A lone histidine sits in a loop of the site studied here, on an archaeal CYTH domain-containing protein. The site also takes in several strands and a helix. The binder is a 74-residue miniprotein with two strands and two helices.

Target sequence: MLEVEVKYRSPGNDIVEKTLARLGAKKISDGAMEDLYFAHPIKDFGKSDEALRLRKTADGAELTYKGARMALEHTKAREEVTLKTDNPLAIQRILERLGFKEVYVVRKSRRTYQLDKLRVEIDDVEGLGEFVELEIMTESPERSATLMETARKELVLEKIEPKTYLELLIEKGLSKETDKK

Starting binder: MTLSLEVSLPEFNEEAVEAEIRKLEKLKESLDSSSELDKKVKKEIDEAIKMVRAFFKLYGDSPKPFVLDVEMPL

All structures and mutation effects here come from computer prediction, with nothing measured. Each step mutates the current lead, meaning the best binder so far.

Problem: How does the starting design respond to E20F/E71Q, in its first helix and second strand?

Solution: The pair comes out behind in the prediction. Two negative charges give way to an aromatic ring and a neutral amide. Neither design can be placed reliably on the target, so contacts cannot explain the result, and the starting design remains the lead.

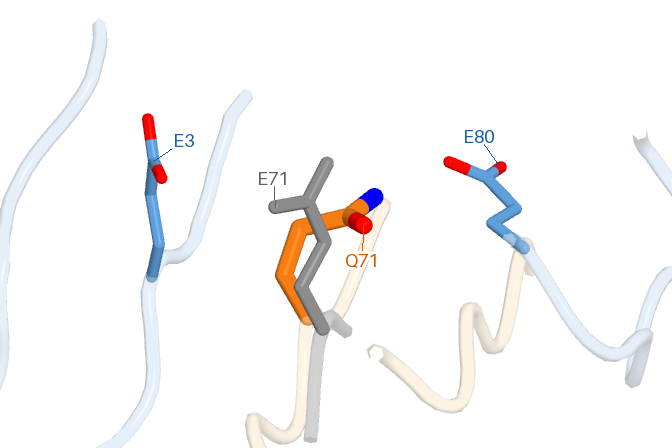
E71Q is shown with target E3 and E80, with the old side chain in gray, the new one in orange and target residues in blue. The close-ups each come from a single predicted structure, whose polar contacts are dashed; the text counts only contacts that most of the models share.

Problem: What does K50R, in the binder's second helix, do?

Solution: This variant is expected to be a stronger binder and becomes the current lead. A well-defined complex now appears, in which R50 rests against target P141 and forms a salt bridge with target E142. Arginine keeps lysine's charge, but its broad, flat tip may be better at combining packing with hydrogen bonding.

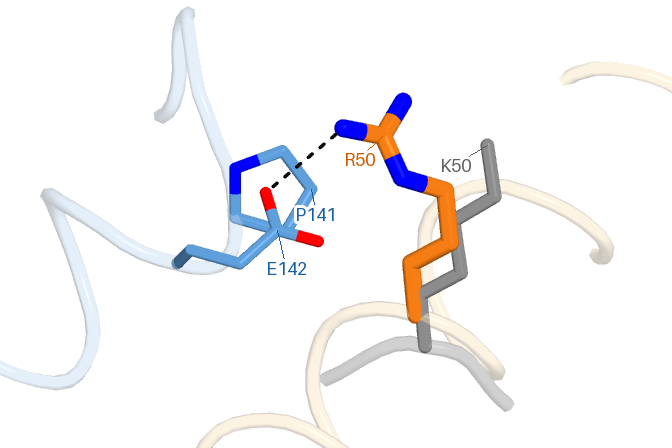
K50R is shown with target P141 and E142.

Problem: How does F66L, in the second strand, fare?

Solution: It falls behind in the prediction and is dropped. F66 only grazes target I160, yet with leucine the binder's placement becomes uncertain. So slight a contact hardly explains the loss, though the ring may support the binder's own fold.

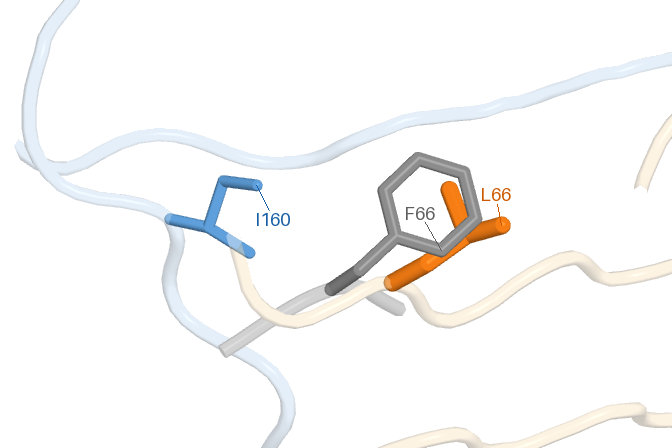
F66L is shown with target I160.

Problem: What follows from M51F/D69S, in the second helix and second strand?

Solution: A weaker binder is expected, and the lead stands. M51 nestles among target V4, P141, S144 and A145, while D69 pairs backbone to backbone with target E5 despite their like charges. The variant has no dependable docked position. A rigid ring may fit worse than flexible methionine, but this step cannot separate the two mutations.

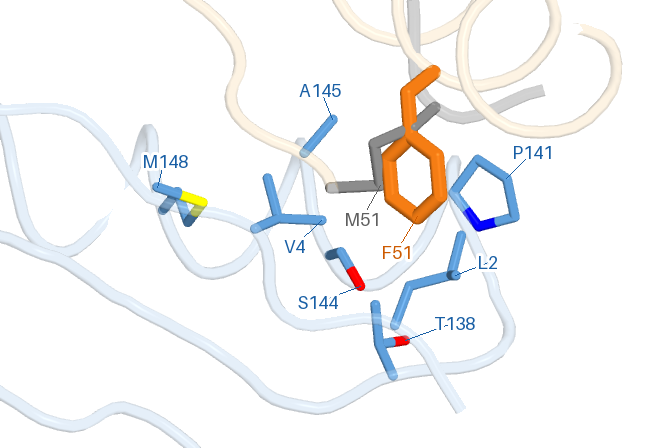
M51F is shown among target V4, P141, S144, A145 and their neighbors.

Problem: Does E20Q, in the first helix, make a difference?

Solution: It lands far behind in the prediction and is discarded. E20 merely brushes target H74 in the current lead, but replacing its carboxylate with a similarly sized amide leaves the complex unresolved. This suggests that the charge matters more than the light contact reveals.

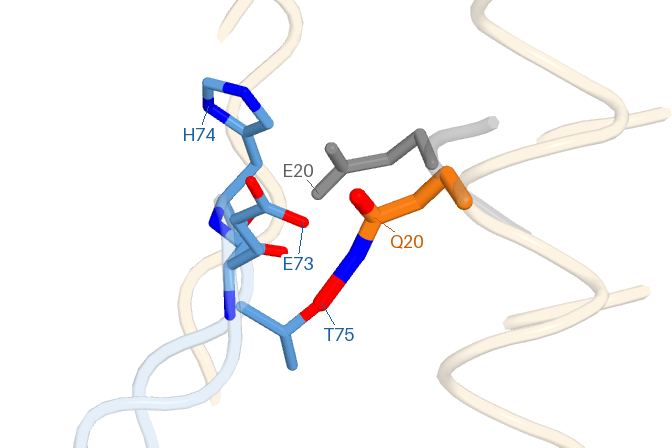
E20Q is shown with target E73, H74 and T75.

Problem: What is the effect of L58Y/F66W, in the second helix and second strand?

Solution: The variant is expected to be a much weaker binder, so neither mutation is kept. L58 lies against target A145, and F66 just reaches target I160. With both enlarged, no clear binding arrangement emerges. Crowding is plausible, although either mutation could be responsible.

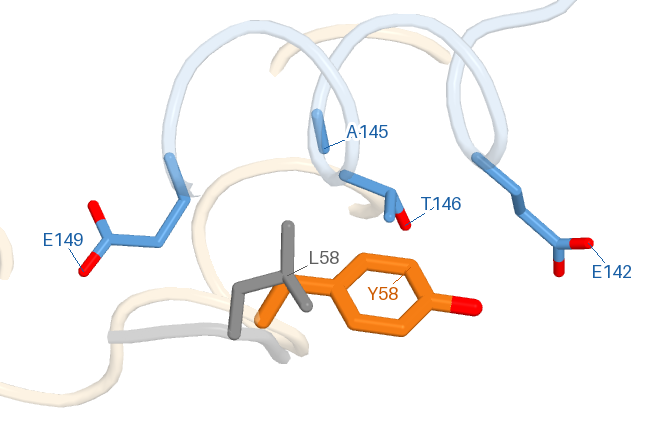
L58Y is shown with target E142, A145, T146 and E149.

Problem: Where does M1V/A54L, at the binder's N-terminus and in its second helix, leave the design?

Solution: The prediction puts it far behind, and the lead is unchanged. Binder M1 leans on target E79 and A54 on target E142, whereas the variant cannot be positioned with confidence. Valine shortens the first side chain and leucine enlarges the second, and either could disturb the fit.

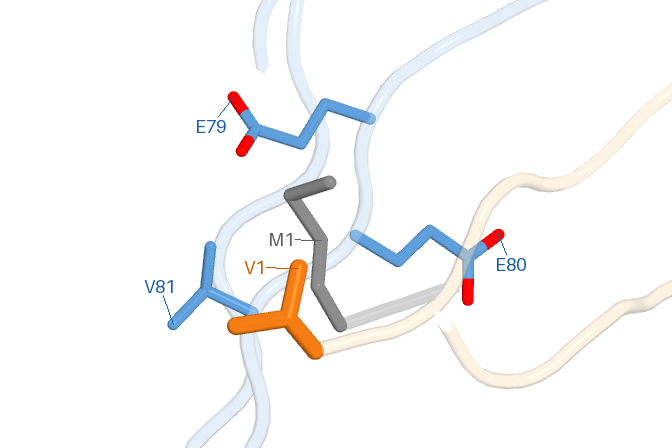
M1V is shown with target E79, E80 and V81.

Problem: What happens with T2K/E71S, one mutation in each strand?

Solution: The pair comes out ahead in the prediction, and both are carried forward. Backbone hydrogen bonds persist from binder position 2 to target E80 and from position 71 to target E3. Previously, E71 held a negative charge near both of those glutamates. Serine removes it, while K2 forms salt bridges to both.

Better charge matching probably explains the gain, though neither mutation can take sole credit. Elsewhere, binder K23 leaves target H74, binder Y59 loses its hydrogen bond to target E149, and binder K64 moves away from the like charge of target R152.

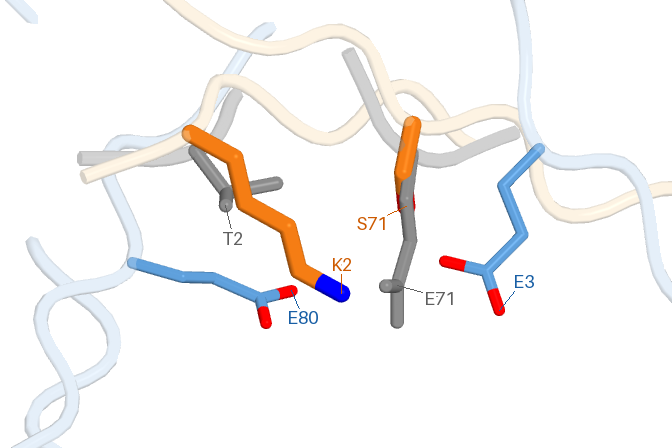
T2K/E71S is shown with target E3 and E80.

Problem: How does E44A, in the second helix, compare with the current lead?

Solution: It is expected to be a stronger binder and takes over as lead. E44 lay against target L2, whereas alanine makes no lasting target contact. Binder Y59 regains its hydrogen bond to target E149, and binder L58 loses touch with target T146. The benefit may come from removing a charge beside a hydrophobic residue, or from a small shift of the helix.

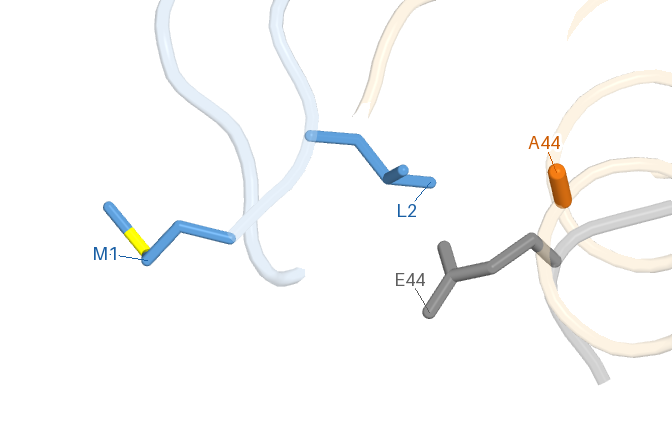
E44A is shown with target M1 and L2.

Problem: What comes of E20Q/L68K, in the first helix and second strand?

Solution: A far weaker binder is predicted, and the pair is set aside. In the current lead, E20 hydrogen-bonds to target T75 and L68 touches target V4. The variant has no reliable placement. Lysine may sit poorly against valine, but E20Q was already costly alone, so the share due to L68K is unknown.

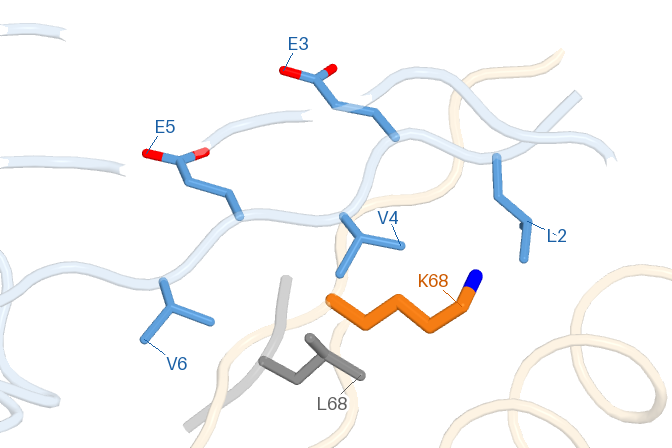
L68K is shown with the target strand from L2 to V6.

Problem: What does A54N, in the second helix, do?

Solution: It comes out behind in the prediction, so alanine stays. Asparagine still lies against target E142, but binder S4 loses its packing against target E80. The larger, polar side chain gains no new interaction and may nudge the binder out of position.

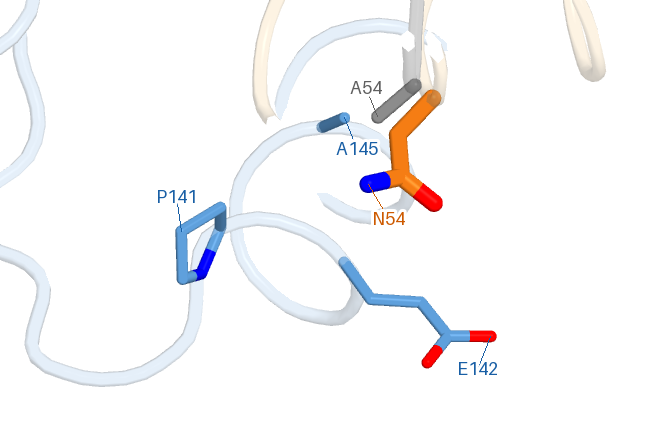
A54N is shown with target P141, E142 and A145.

Problem: How does the first strand take L3Q?

Solution: The variant is expected to be a weaker binder and is not kept. L3 only skims target M70, A77 and R78. Glutamine adds a hydrogen bond to the backbone of target R78, while packing between binder S4 and target E80 is lost. The new bond may not repay the cost of pulling a polar group out of water.

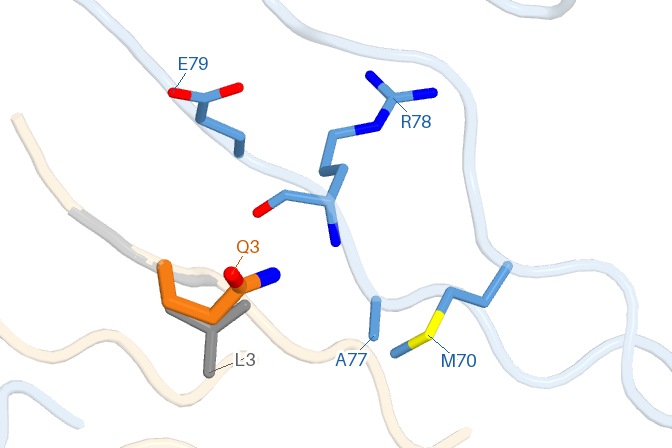
L3Q is shown with target M70, A77, R78 and E79.

Problem: What about L5K, farther along that strand?

Solution: It trails the current lead in the prediction, and leucine stays. L5 sits against target T75 and A77. Lysine instead hydrogen-bonds to the backbone of target K76, while binder E6 loses its own backbone bond to that residue. Giving up packing and strand pairing for this bond appears to be a poor trade.

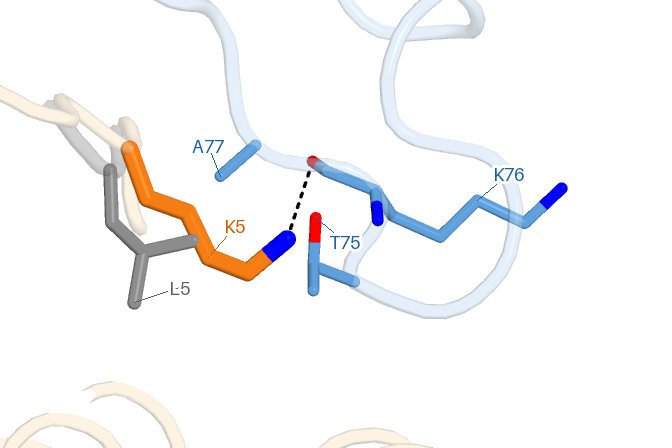
L5K is shown with target T75, K76 and A77.

Problem: How does L5K/L9N, both in the first strand, turn out?

Solution: The pair finishes far behind in the prediction and is dropped. In the lead, L5 contacts target T75 and A77, while L9 has no consistent target partner. The variant's docking is uncertain. Since L5K alone cost less, L9N seems to add to the damage, perhaps by unsettling the binder's fold.

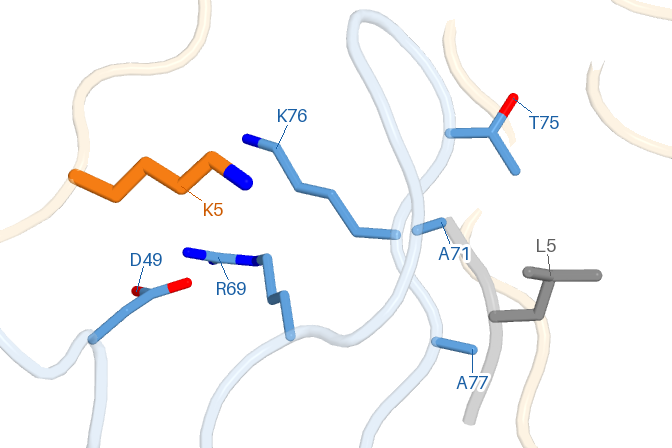
L5K is shown with the variant laid onto the earlier design's pose, near target T75, K76, A77 and their neighbors.

Problem: What is the effect of V67A, in the second strand?

Solution: It is expected to be a much stronger binder and becomes the current lead. Alanine meets target P162, as valine did. Elsewhere, binder E6 gains a salt bridge with target R78, and binder E20 gains hydrogen bonds to the backbone of target H74 and T75. Binder S4, L5 and L68 lose packing against target E80, A77 and V4, respectively. The smaller side chain may let the binder settle into a position with better polar contacts.

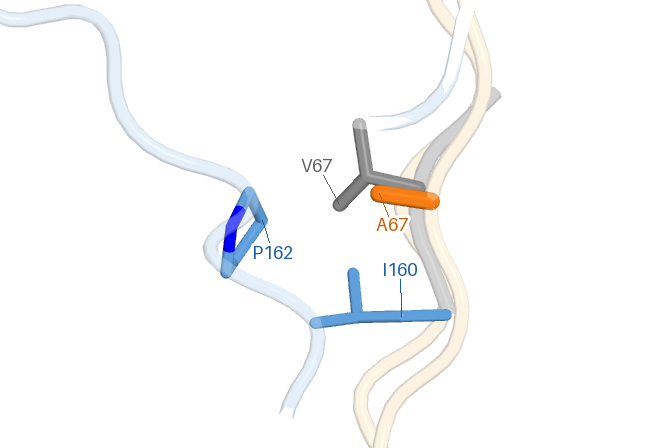
V67A is shown with target I160 and P162.

Problem: What does the charge reversal K23E, in the first helix, do?

Solution: The prediction is about level, and the lead keeps K23. Lysine forms a salt bridge with target E73, whereas glutamate only grazes target L72. Binder L5 also regains contact with target A77. The salt bridge may contribute little, or the restored packing may offset its loss.

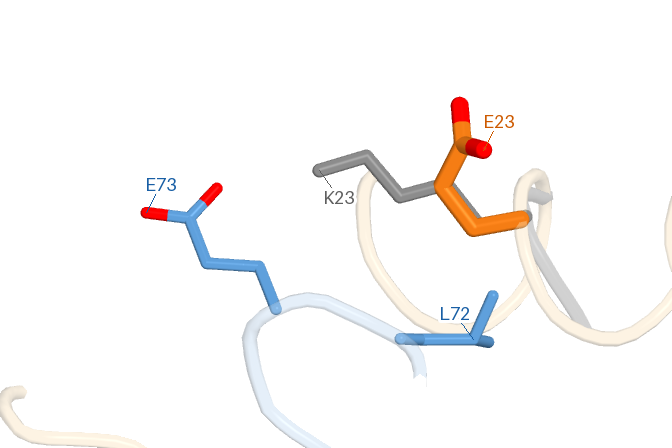
K23E is shown with target L72 and E73.

The best design overall carries T2K/E44A/K50R/V67A/E71S. It comes out far ahead of the start in the prediction, with a confidently modelled interface.

Final binder: MKLSLEVSLPEFNEEAVEAEIRKLEKLKESLDSSSELDKKVKKAIDEAIRMVRAFFKLYGDSPKPFALDVSMPL

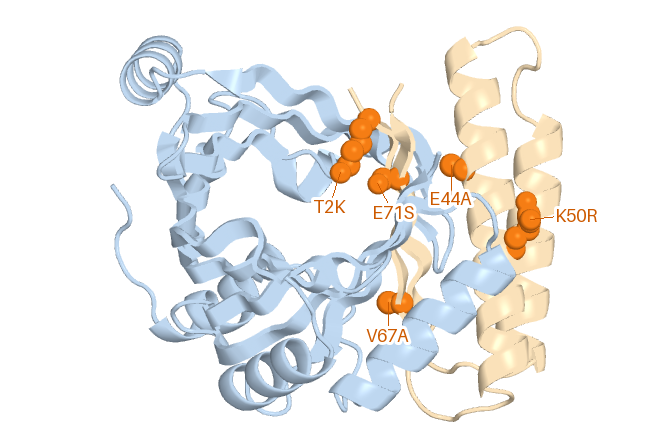
The whole final complex shows the target in pale blue and the binder in pale orange, with side chains that differ from the start as orange spheres.

The predictions favor a binder that pairs its backbone with two stretches of this target. Binder K2, S4, E6 and S8 bond to target E80, R78, K76 and H74, while binder D69 and S71 bond to target E5 and E3. Near the acidic target E3 and E80, the favored combination is a positive side chain at binder position 2 and a small neutral one at 71. Beside target P162, position 67 does much better with alanine than valine.

Against the target helix, the predictions favor arginine at binder position 50 to meet target E142, and a small residue at 54. Binder M51, F55, L58 and Y59 supply further packing there. At the target's H74 loop, binder position 20 is best left as glutamate, whose carboxylate can accept backbone hydrogen bonds.

On the binder, the predictions argue against glutamate at 44, polar replacements for the leucines at 3 and 5, and shrinking F66 to leucine. Bulkier residues at 51 and 58 also look risky, though they were tried only in pairs. A new hydrogen bond seems a poor bargain here when it costs backbone pairing with the target.